Biochemist: The target is a barstar (barnase inhibitor) domain-containing protein from Streptomycetaceae.

Target sequence: MTADFPRELVDKLSRAGFKFLEVVETRDDLVPYLVARYATYLQAEDGRWDVVIKHDEPNLGARFNAEWERAAQECGLFSTTSDGRREFLLGLDILTDVSNEEDEEDSHSYRWVRVQLCDEWDVAGAGCASGLFGAGENNPSFAATSLNGDVVMVAGYWQVGIGFTVASHPERIATLREHAKRIASYDHVEPAQWQWAERWLSQCQGR

Starting minibinder: MTQEEFIDKMFEAQEELEEAIENGLSAKEAYEMIKEHKKEYKKHAKGQPDSFKRIYYRFIDDAYAFVDFHQP

This is the structural model for those sequences.
Amino acid sequence: MTADFPRELVDKLSRAGFKFLEVVETRDDLVPYLVARYATYLQAEDGRWDVVIKHDEPNLGARFNAEWERAAQECGLFSTTSDGRREFLLGLDILTDVSNEEDEEDSHSYRWVRVQLCDEWDVAGAGCASGLFGAGENNPSFAATSLNGDVVMVAGYWQVGIGFTVASHPERIATLREHAKRIASYDHVEPAQWQWAERWLSQCQGR
Amino acid sequence: MTQEEFIDKMFEAQEELEEAIENGLSAKEAYEMIKEHKKEYKKHAKGQPDSFKRIYYRFIDDAYAFVDFHQP
């Protein structure tokens, strides 16, 4: 299982202060990555809430890290081991067939990756600069879920600032279930991803 | 082209795409815009570190998600 996970990604996680543990199986009771990504399009009536830090805030990266840690703890994103270590699932695109040719398709494997916070970690800085948590320093773009899939978080870069959206119990959110039903019709979605969405929907509706 | 310059261009393209969709661009046309940006990135990605490519694909993922959510 882990033999296929790129060593350079393990190294980048480590430099950001995250220990790679495993690539998680596409479990039927676990929200699909592509469904979780849509949490930023939910309405307040869906139970979504946000933290936003304005672009001009002093110490933007440190503020993002602090707010993220506090929110992740409070909303239940972190699962705490008996040893007190904090774990969650980070959404990563594990490219399996990368082509340098202009017209050739890359192969994508969107997966949840189980990670553990080290004593020192940095999402907004090293994490975002690595491309694992974002698109450059202080430019977050990632999805995360708790080990049981009950909490979804999507971090982003917006006109007003950087931040993240949280929603709970994605299987109870009609907007996300409707999106999951539509995934197979999307031009760009690979079969493994819409098959995961179908299995997840089956668990939501009646097992 | 530097990674920072690429990121700036990706933000510009993202804003242009989002604005066009909000003003009535069809999903088919939006997907074609994304595919053309993807081709251009791959042309410039030769010899770049994998982190460069990962950052770029985050923008591509965001673009697809936006189009998917806003189509009827």

Structural biologist: The structures and their effects on binding are all computed, with none tested experimentally.

Biochemist: Would K42M, R58K and F59V in the binder be a gain or a loss for binding?

Structural biologist: Neither one, as predicted, so the starting design stays. Met42 gives up lysine's salt bridge to target Asp106, Lys58 keeps only Ser141 among arginine's hydrogen-bond partners on the target backbone, and Val59 leaves target Ala135. A new salt bridge from binder Asp50 to target Lys12 may partly compensate.

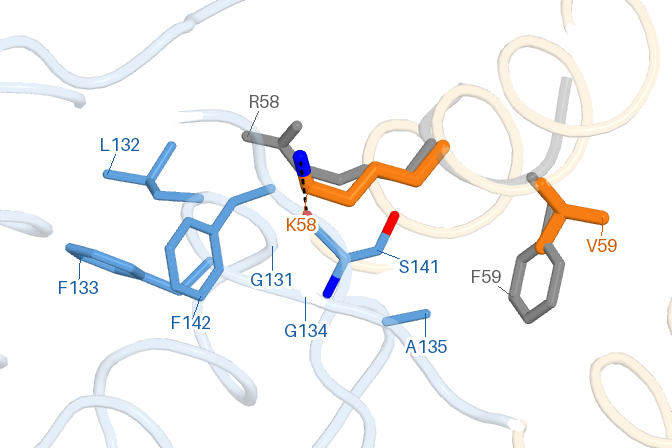
R58K and F59V near target Gly134, Ala135 and Ser141, with old side chains gray, new ones orange and target residues blue. Dashes in these pictures mark polar contacts in a single prediction; the discussion ignores those that don't recur across predictions.

Biochemist: Is binding gained or reduced with I7Q and Y64R?

Structural biologist: Gained, in the prediction, and both changes carry forward. Ile7 only grazes the target, whereas Gln7 rests against its Tyr157. Arg64, like the tyrosine, lies on target His188. The binder shifts, bringing its Phe11 against target Trp158 and Gln159, which may explain the gain.

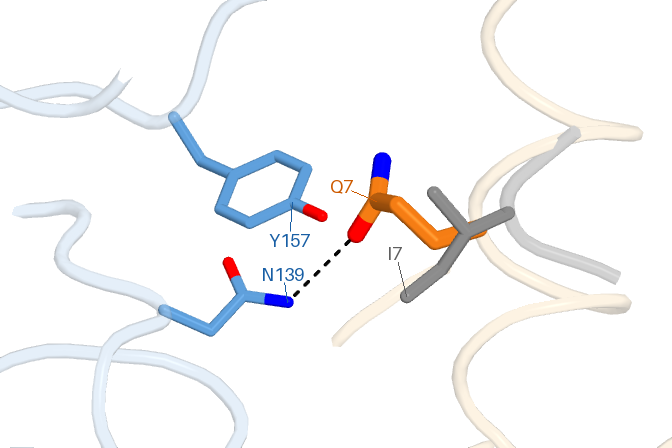
I7Q beside target Asn139 and Tyr157, with the old binder laid onto the new pose.

Biochemist: So if I introduce F11R and P72R, does binding go down?

Structural biologist: Yes, predicted binding drops. Phe11 covers target Tyr157, Trp158 and Gln159, but Arg11 merely brushes Tyr157. Arg72 brings a positive charge against target Arg182, and the binder moves. Both lost packing and repulsion could contribute.

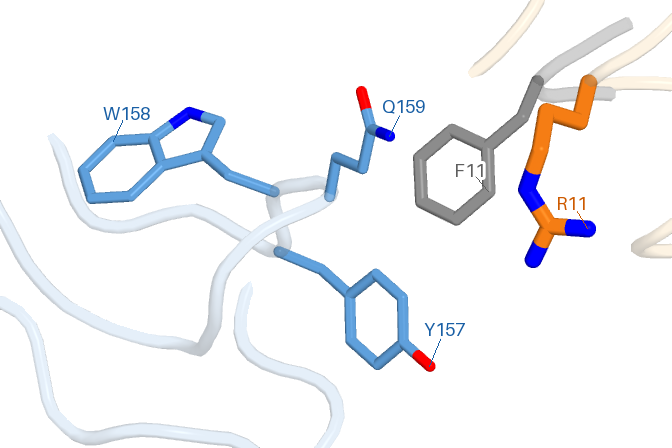
F11R beside target Tyr157, Trp158 and Gln159.

Biochemist: Is the variant with F11L, R54M and D61E predicted to improve on the best design so far?

Structural biologist: No, a step backward. Leu11 retains only Tyr157 on the target strand, and Met54 loses target Ala135. Glu61 trades a hydrogen bond with target Tyr110 for one with Tyr33 and a salt bridge to Arg37, apparently too little to compensate.

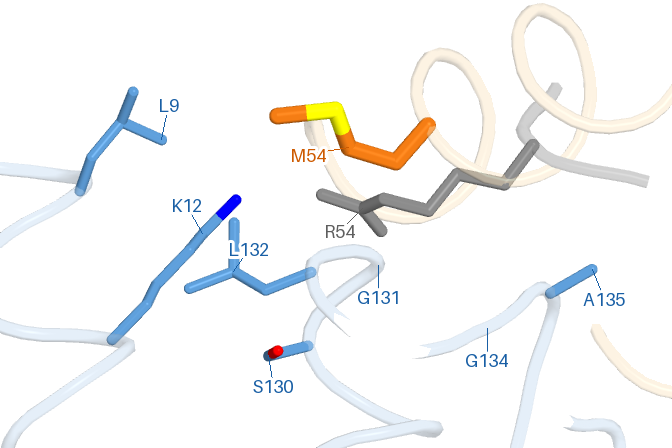
R54M near target Lys12, Gly131 and Ala135.

Biochemist: Would F11Y with F66L be a gain or a loss?

Structural biologist: A large predicted loss. Tyr11 adds just a hydroxyl, yet the binder shifts and the ring loses its packing, suggesting a poor fit for that polar tip. Leu66 loses both the packing and the backbone hydrogen bond that Phe66 makes with target Tyr41.

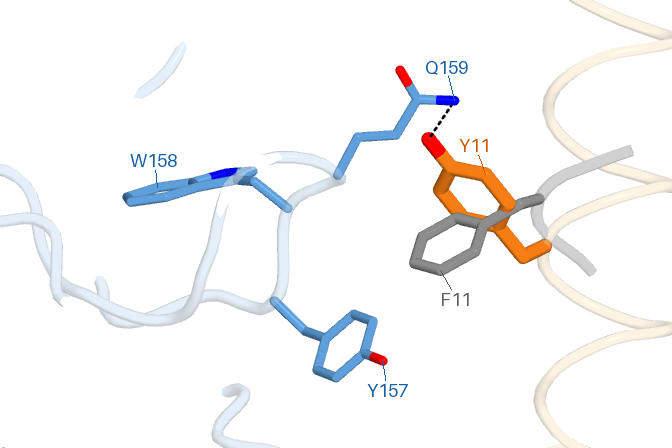
F11Y beside target Tyr157, Trp158 and Gln159.

Biochemist: Is binding gained or reduced with Q7L, E15D and Y31K?

Structural biologist: Greatly reduced, as modelled. The binder repositions, with Leu7 on target Ala135 instead of Tyr157. The shorter Asp15 loses the hydrogen bond to target Gln159, and Lys31 fails to replace tyrosine's packing against target Asp187 and His188.

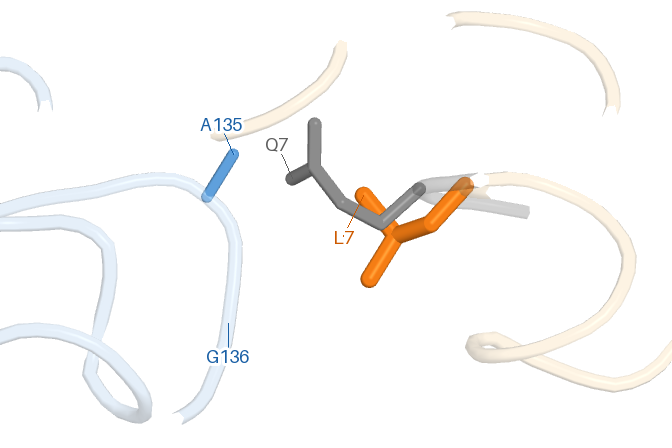
Q7L near target Ala135 and Gly136, with the old binder laid onto the new pose.

Biochemist: If I introduce E15I, Y57F and R64K, does binding go down?

Structural biologist: No, it is predicted to hold steady, and the changes aren't kept. Ile15 cannot hydrogen-bond through its side chain to target Gln159, Phe57 leaves target Val98, and Lys64 only skims target His188. Those contacts may be dispensable, or offset by a new bond from binder Phe69's backbone to target Arg182.

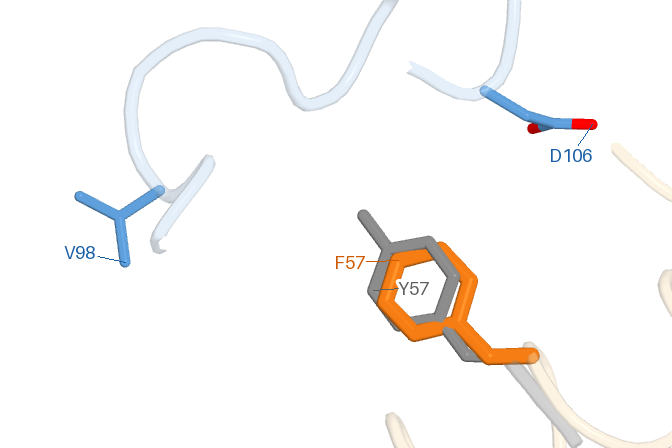
Y57F near target Val98 and Asp106.

Biochemist: Are I55V, Y57F and F66M together predicted to improve on the best design so far?

Structural biologist: No, a step backward. Binder position 55 stays marginal, while Phe57 this time gains neighbors, including target Thr96 and His108. Met66 still touches target Tyr41 but loses the backbone hydrogen bond, and binder His70 leaves that ring too. A looser hold there may be the cost.

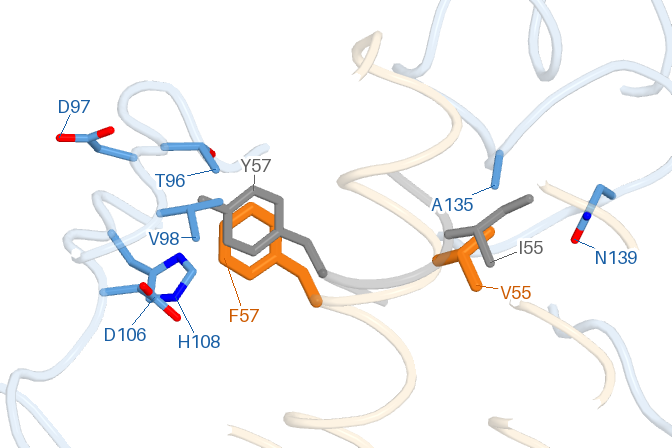
Y57F and I55V near target Thr96, Val98, His108 and Ala135.

Biochemist: Would F11V, K35G and R58K be a gain or a loss?

Structural biologist: A predicted loss. The small Val11 no longer reaches the target strand around Tyr157, and the binder shifts. Gly35 sacrifices little contact, though glycine can destabilize a helix. Lys58 adds a hydrogen bond to target Ser141's backbone without rescuing the design.

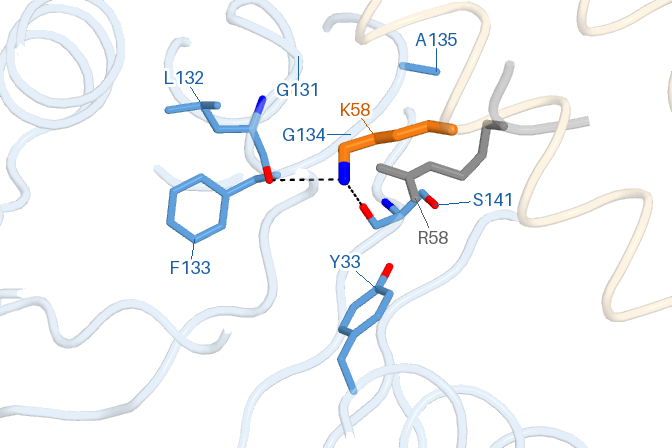
R58K near target Gly134 and Ser141.

Biochemist: Is binding gained or reduced with I55R and D68L?

Structural biologist: Sharply reduced, by prediction. Arg55 settles against target Ala135, which isoleucine only grazes, and the binder moves. Asp68 hydrogen-bonds to target Tyr38 and His188, whereas nonpolar Leu68 keeps only the packing against target Tyr186, a likely source of the loss.

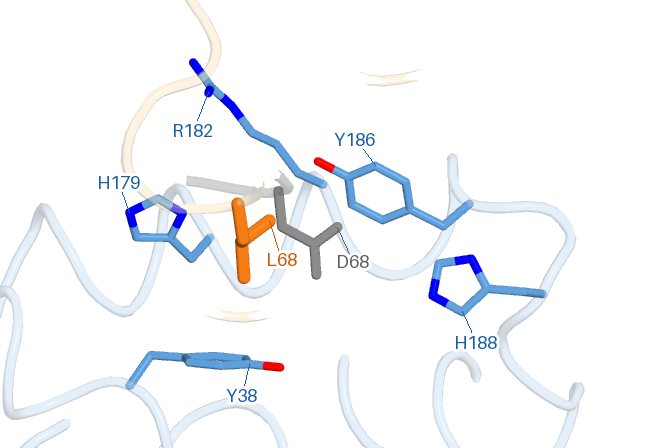
D68L among target Tyr38, Tyr186 and His188.

Biochemist: So if I introduce S51D, D61R and R64K, does binding go down?

Structural biologist: No, predicted binding goes up, making this the best design so far. Asp61 hydrogen-bonds to target Tyr110; the longer Arg61 instead forms a salt bridge with target Asp93 and a hydrogen bond with Ser141. These plausibly outweigh repulsion from nearby target Arg37, though the trial doesn't isolate them. Asp51 stays peripheral, and Lys64 remains on target His188.

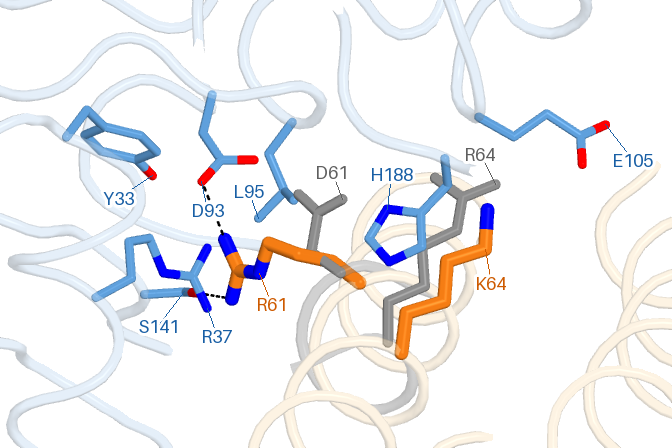
D61R and R64K with target Arg37, Asp93, Ser141 and His188.

Biochemist: Is Q7L with R58L predicted to improve on that?

Structural biologist: No, a big step backward. Leu7 preserves the contact with target Tyr157. Leu58 finds packing around target Gly134, Ala135 and Ser141, but forfeits arginine's hydrogen bonds to target Asn139 and the backbone of Pro140. That loop seems to prefer a hydrogen-bond donor.

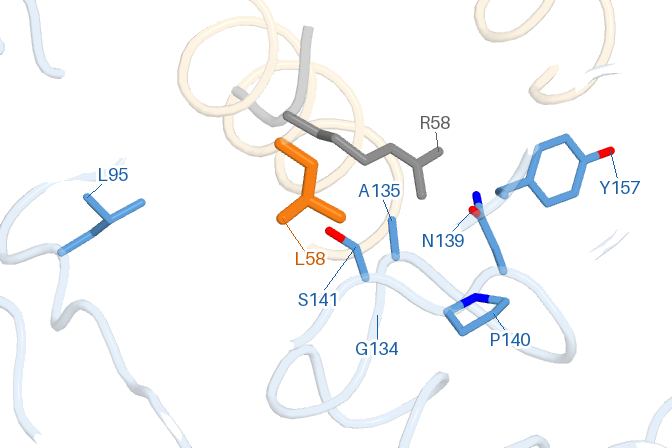
R58L near target Ala135, Asn139, Pro140 and Ser141.

Biochemist: Would E15D, E22G and A65S be a gain or a loss?

Structural biologist: A predicted gain, and all three carry forward. Ser65 keeps alanine's contact with target Tyr38, adds Tyr41 and hydrogen-bonds to Arg37. Asp15 here retains the bond to target Gln159, and binder position 22 stays off the interface. Serine is therefore the likeliest contributor, although it isn't tested alone.

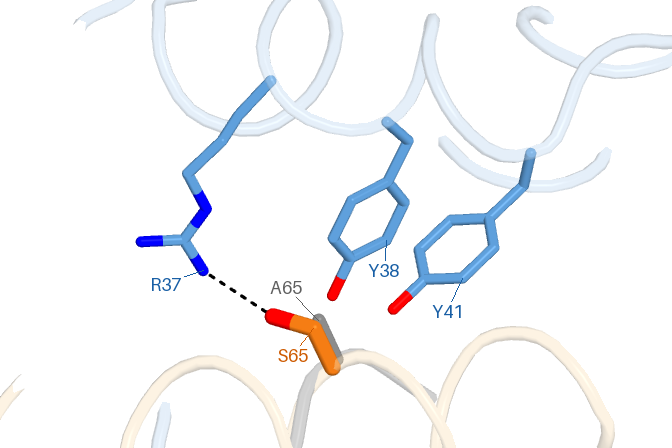
A65S beside target Arg37, Tyr38 and Tyr41.

Biochemist: Is binding gained or reduced with F11T, Y31G and F69M?

Structural biologist: Heavily reduced, in the prediction. Thr11 scarcely reaches the target strand, Gly31 has no side chain to lay on target His188, and Met69 loses target Tyr41 and Thr175 while keeping Tyr38 and His179. The broad aromatic surfaces appear hard to replace.

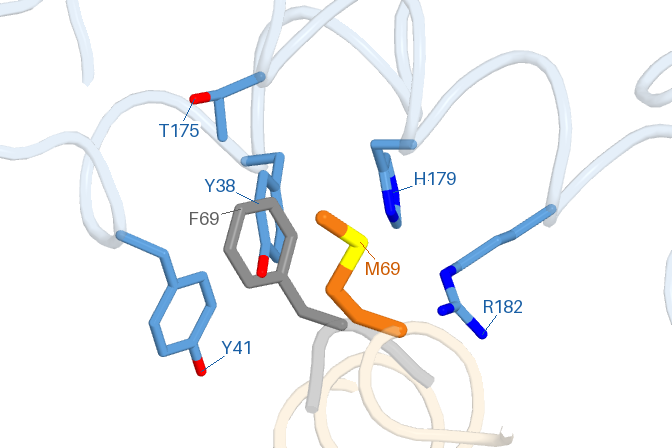
F69M among target Tyr38, Tyr41, Thr175 and His179.

Biochemist: If I introduce Q7N, K46V and R61T, does binding go down?

Structural biologist: Yes, it is expected to drop steeply. Asn7 falls away from target Tyr157, Thr61 loses the links to target Asp93 and Ser141, and the binder shifts. Both side chains may simply be too short. Binder position 46 has no lasting contact either way.

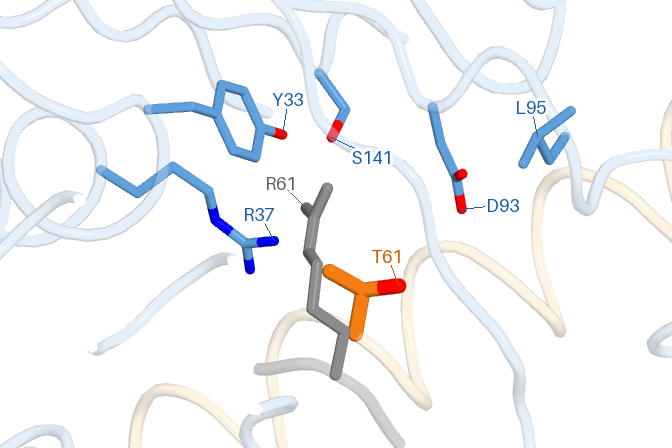
R61T near target Arg37, Asp93 and Ser141.

Biochemist: Is D68L with P72L predicted to improve on the best design so far?

Structural biologist: No, a large step backward. Leu72 gains packing against target Arg182, but Leu68 loses the hydrogen bond to target His188 and the backbone bonds to Arg182 and Tyr186. D68L now fares badly with different companions, which points to a need for aspartate's polar contacts.

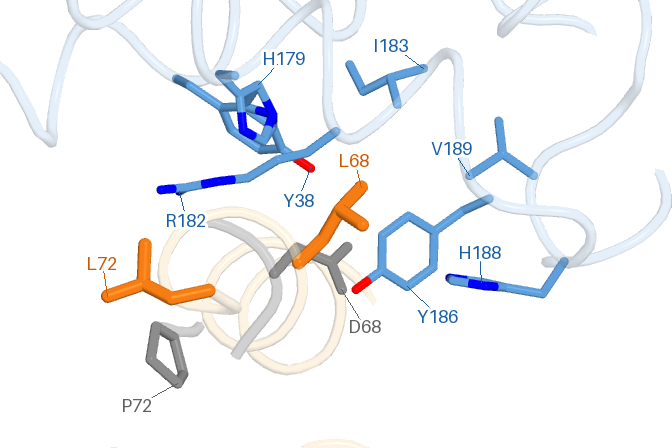
D68L and P72L near target His179, Arg182, Tyr186 and His188.

Biochemist: Would K53L with S65F be a gain or a loss?

Structural biologist: A large loss, as computed. Leu53 loses lysine's salt bridge to target Glu101 and its contact with Val98. Phe65 lies against target Leu34 and Arg37, giving up serine's hydrogen bond and its packing with target Tyr38 and Tyr41. The ring may be too bulky for serine's niche.

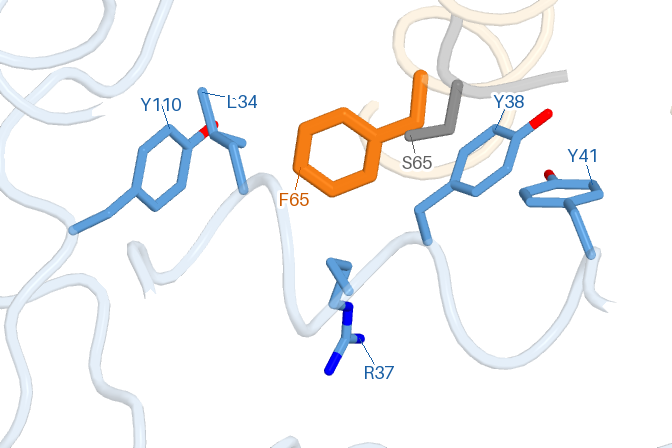
S65F among target Leu34, Arg37, Tyr38 and Tyr41.

Biochemist: Which design comes out best overall?

Structural biologist: The one carrying I7Q, E15D, E22G, S51D, D61R, Y64K and A65S. It is predicted to bind far better than the start, with a confidently modelled interface.

Final sequence: MTQEEFQDKMFEAQDELEEAIGNGLSAKEAYEMIKEHKKEYKKHAKGQPDDFKRIYYRFIRDAKSFVDFHQP

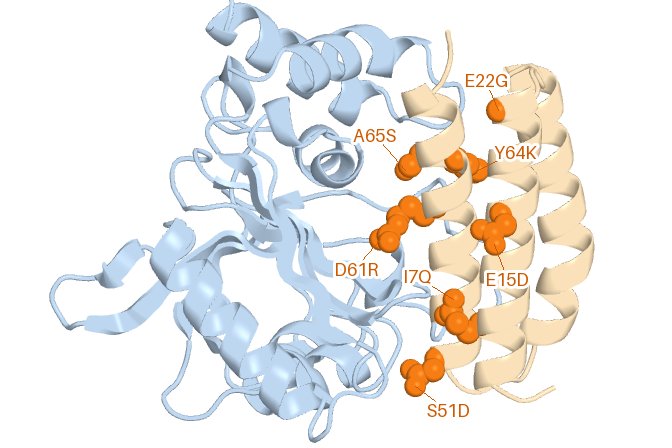
The final complex, with the target pale blue, the binder pale orange and side chains that differ from the start as orange spheres.

Biochemist: What does this target want from a binder?

Structural biologist: The changes come in groups, so individual preferences are inferences. On the binder's first helix, the predictions favor phenylalanine at 11 and glutamine at 7 against the target strand around Tyr157. On the second, they favor tyrosine at 31 against target His188.

The third helix carries most of the interface. There they favor long, positive side chains: Lys53 by target Glu101, Arg54 and Arg58 donating hydrogen bonds to the target backbone, and Arg61 reaching target Asp93. Further along, they favor a small polar Ser65 by target Arg37, aromatic Phe66 and Phe69 around target Tyr41, and Asp68 bonding to target His188. Binder positions 15 and 64 look more tolerant.

The predictions argue against replacing the binder's Phe11, even with tyrosine, shortening its residues 7 or 61, putting leucine at 58 or 68, or placing a bulky ring at 65.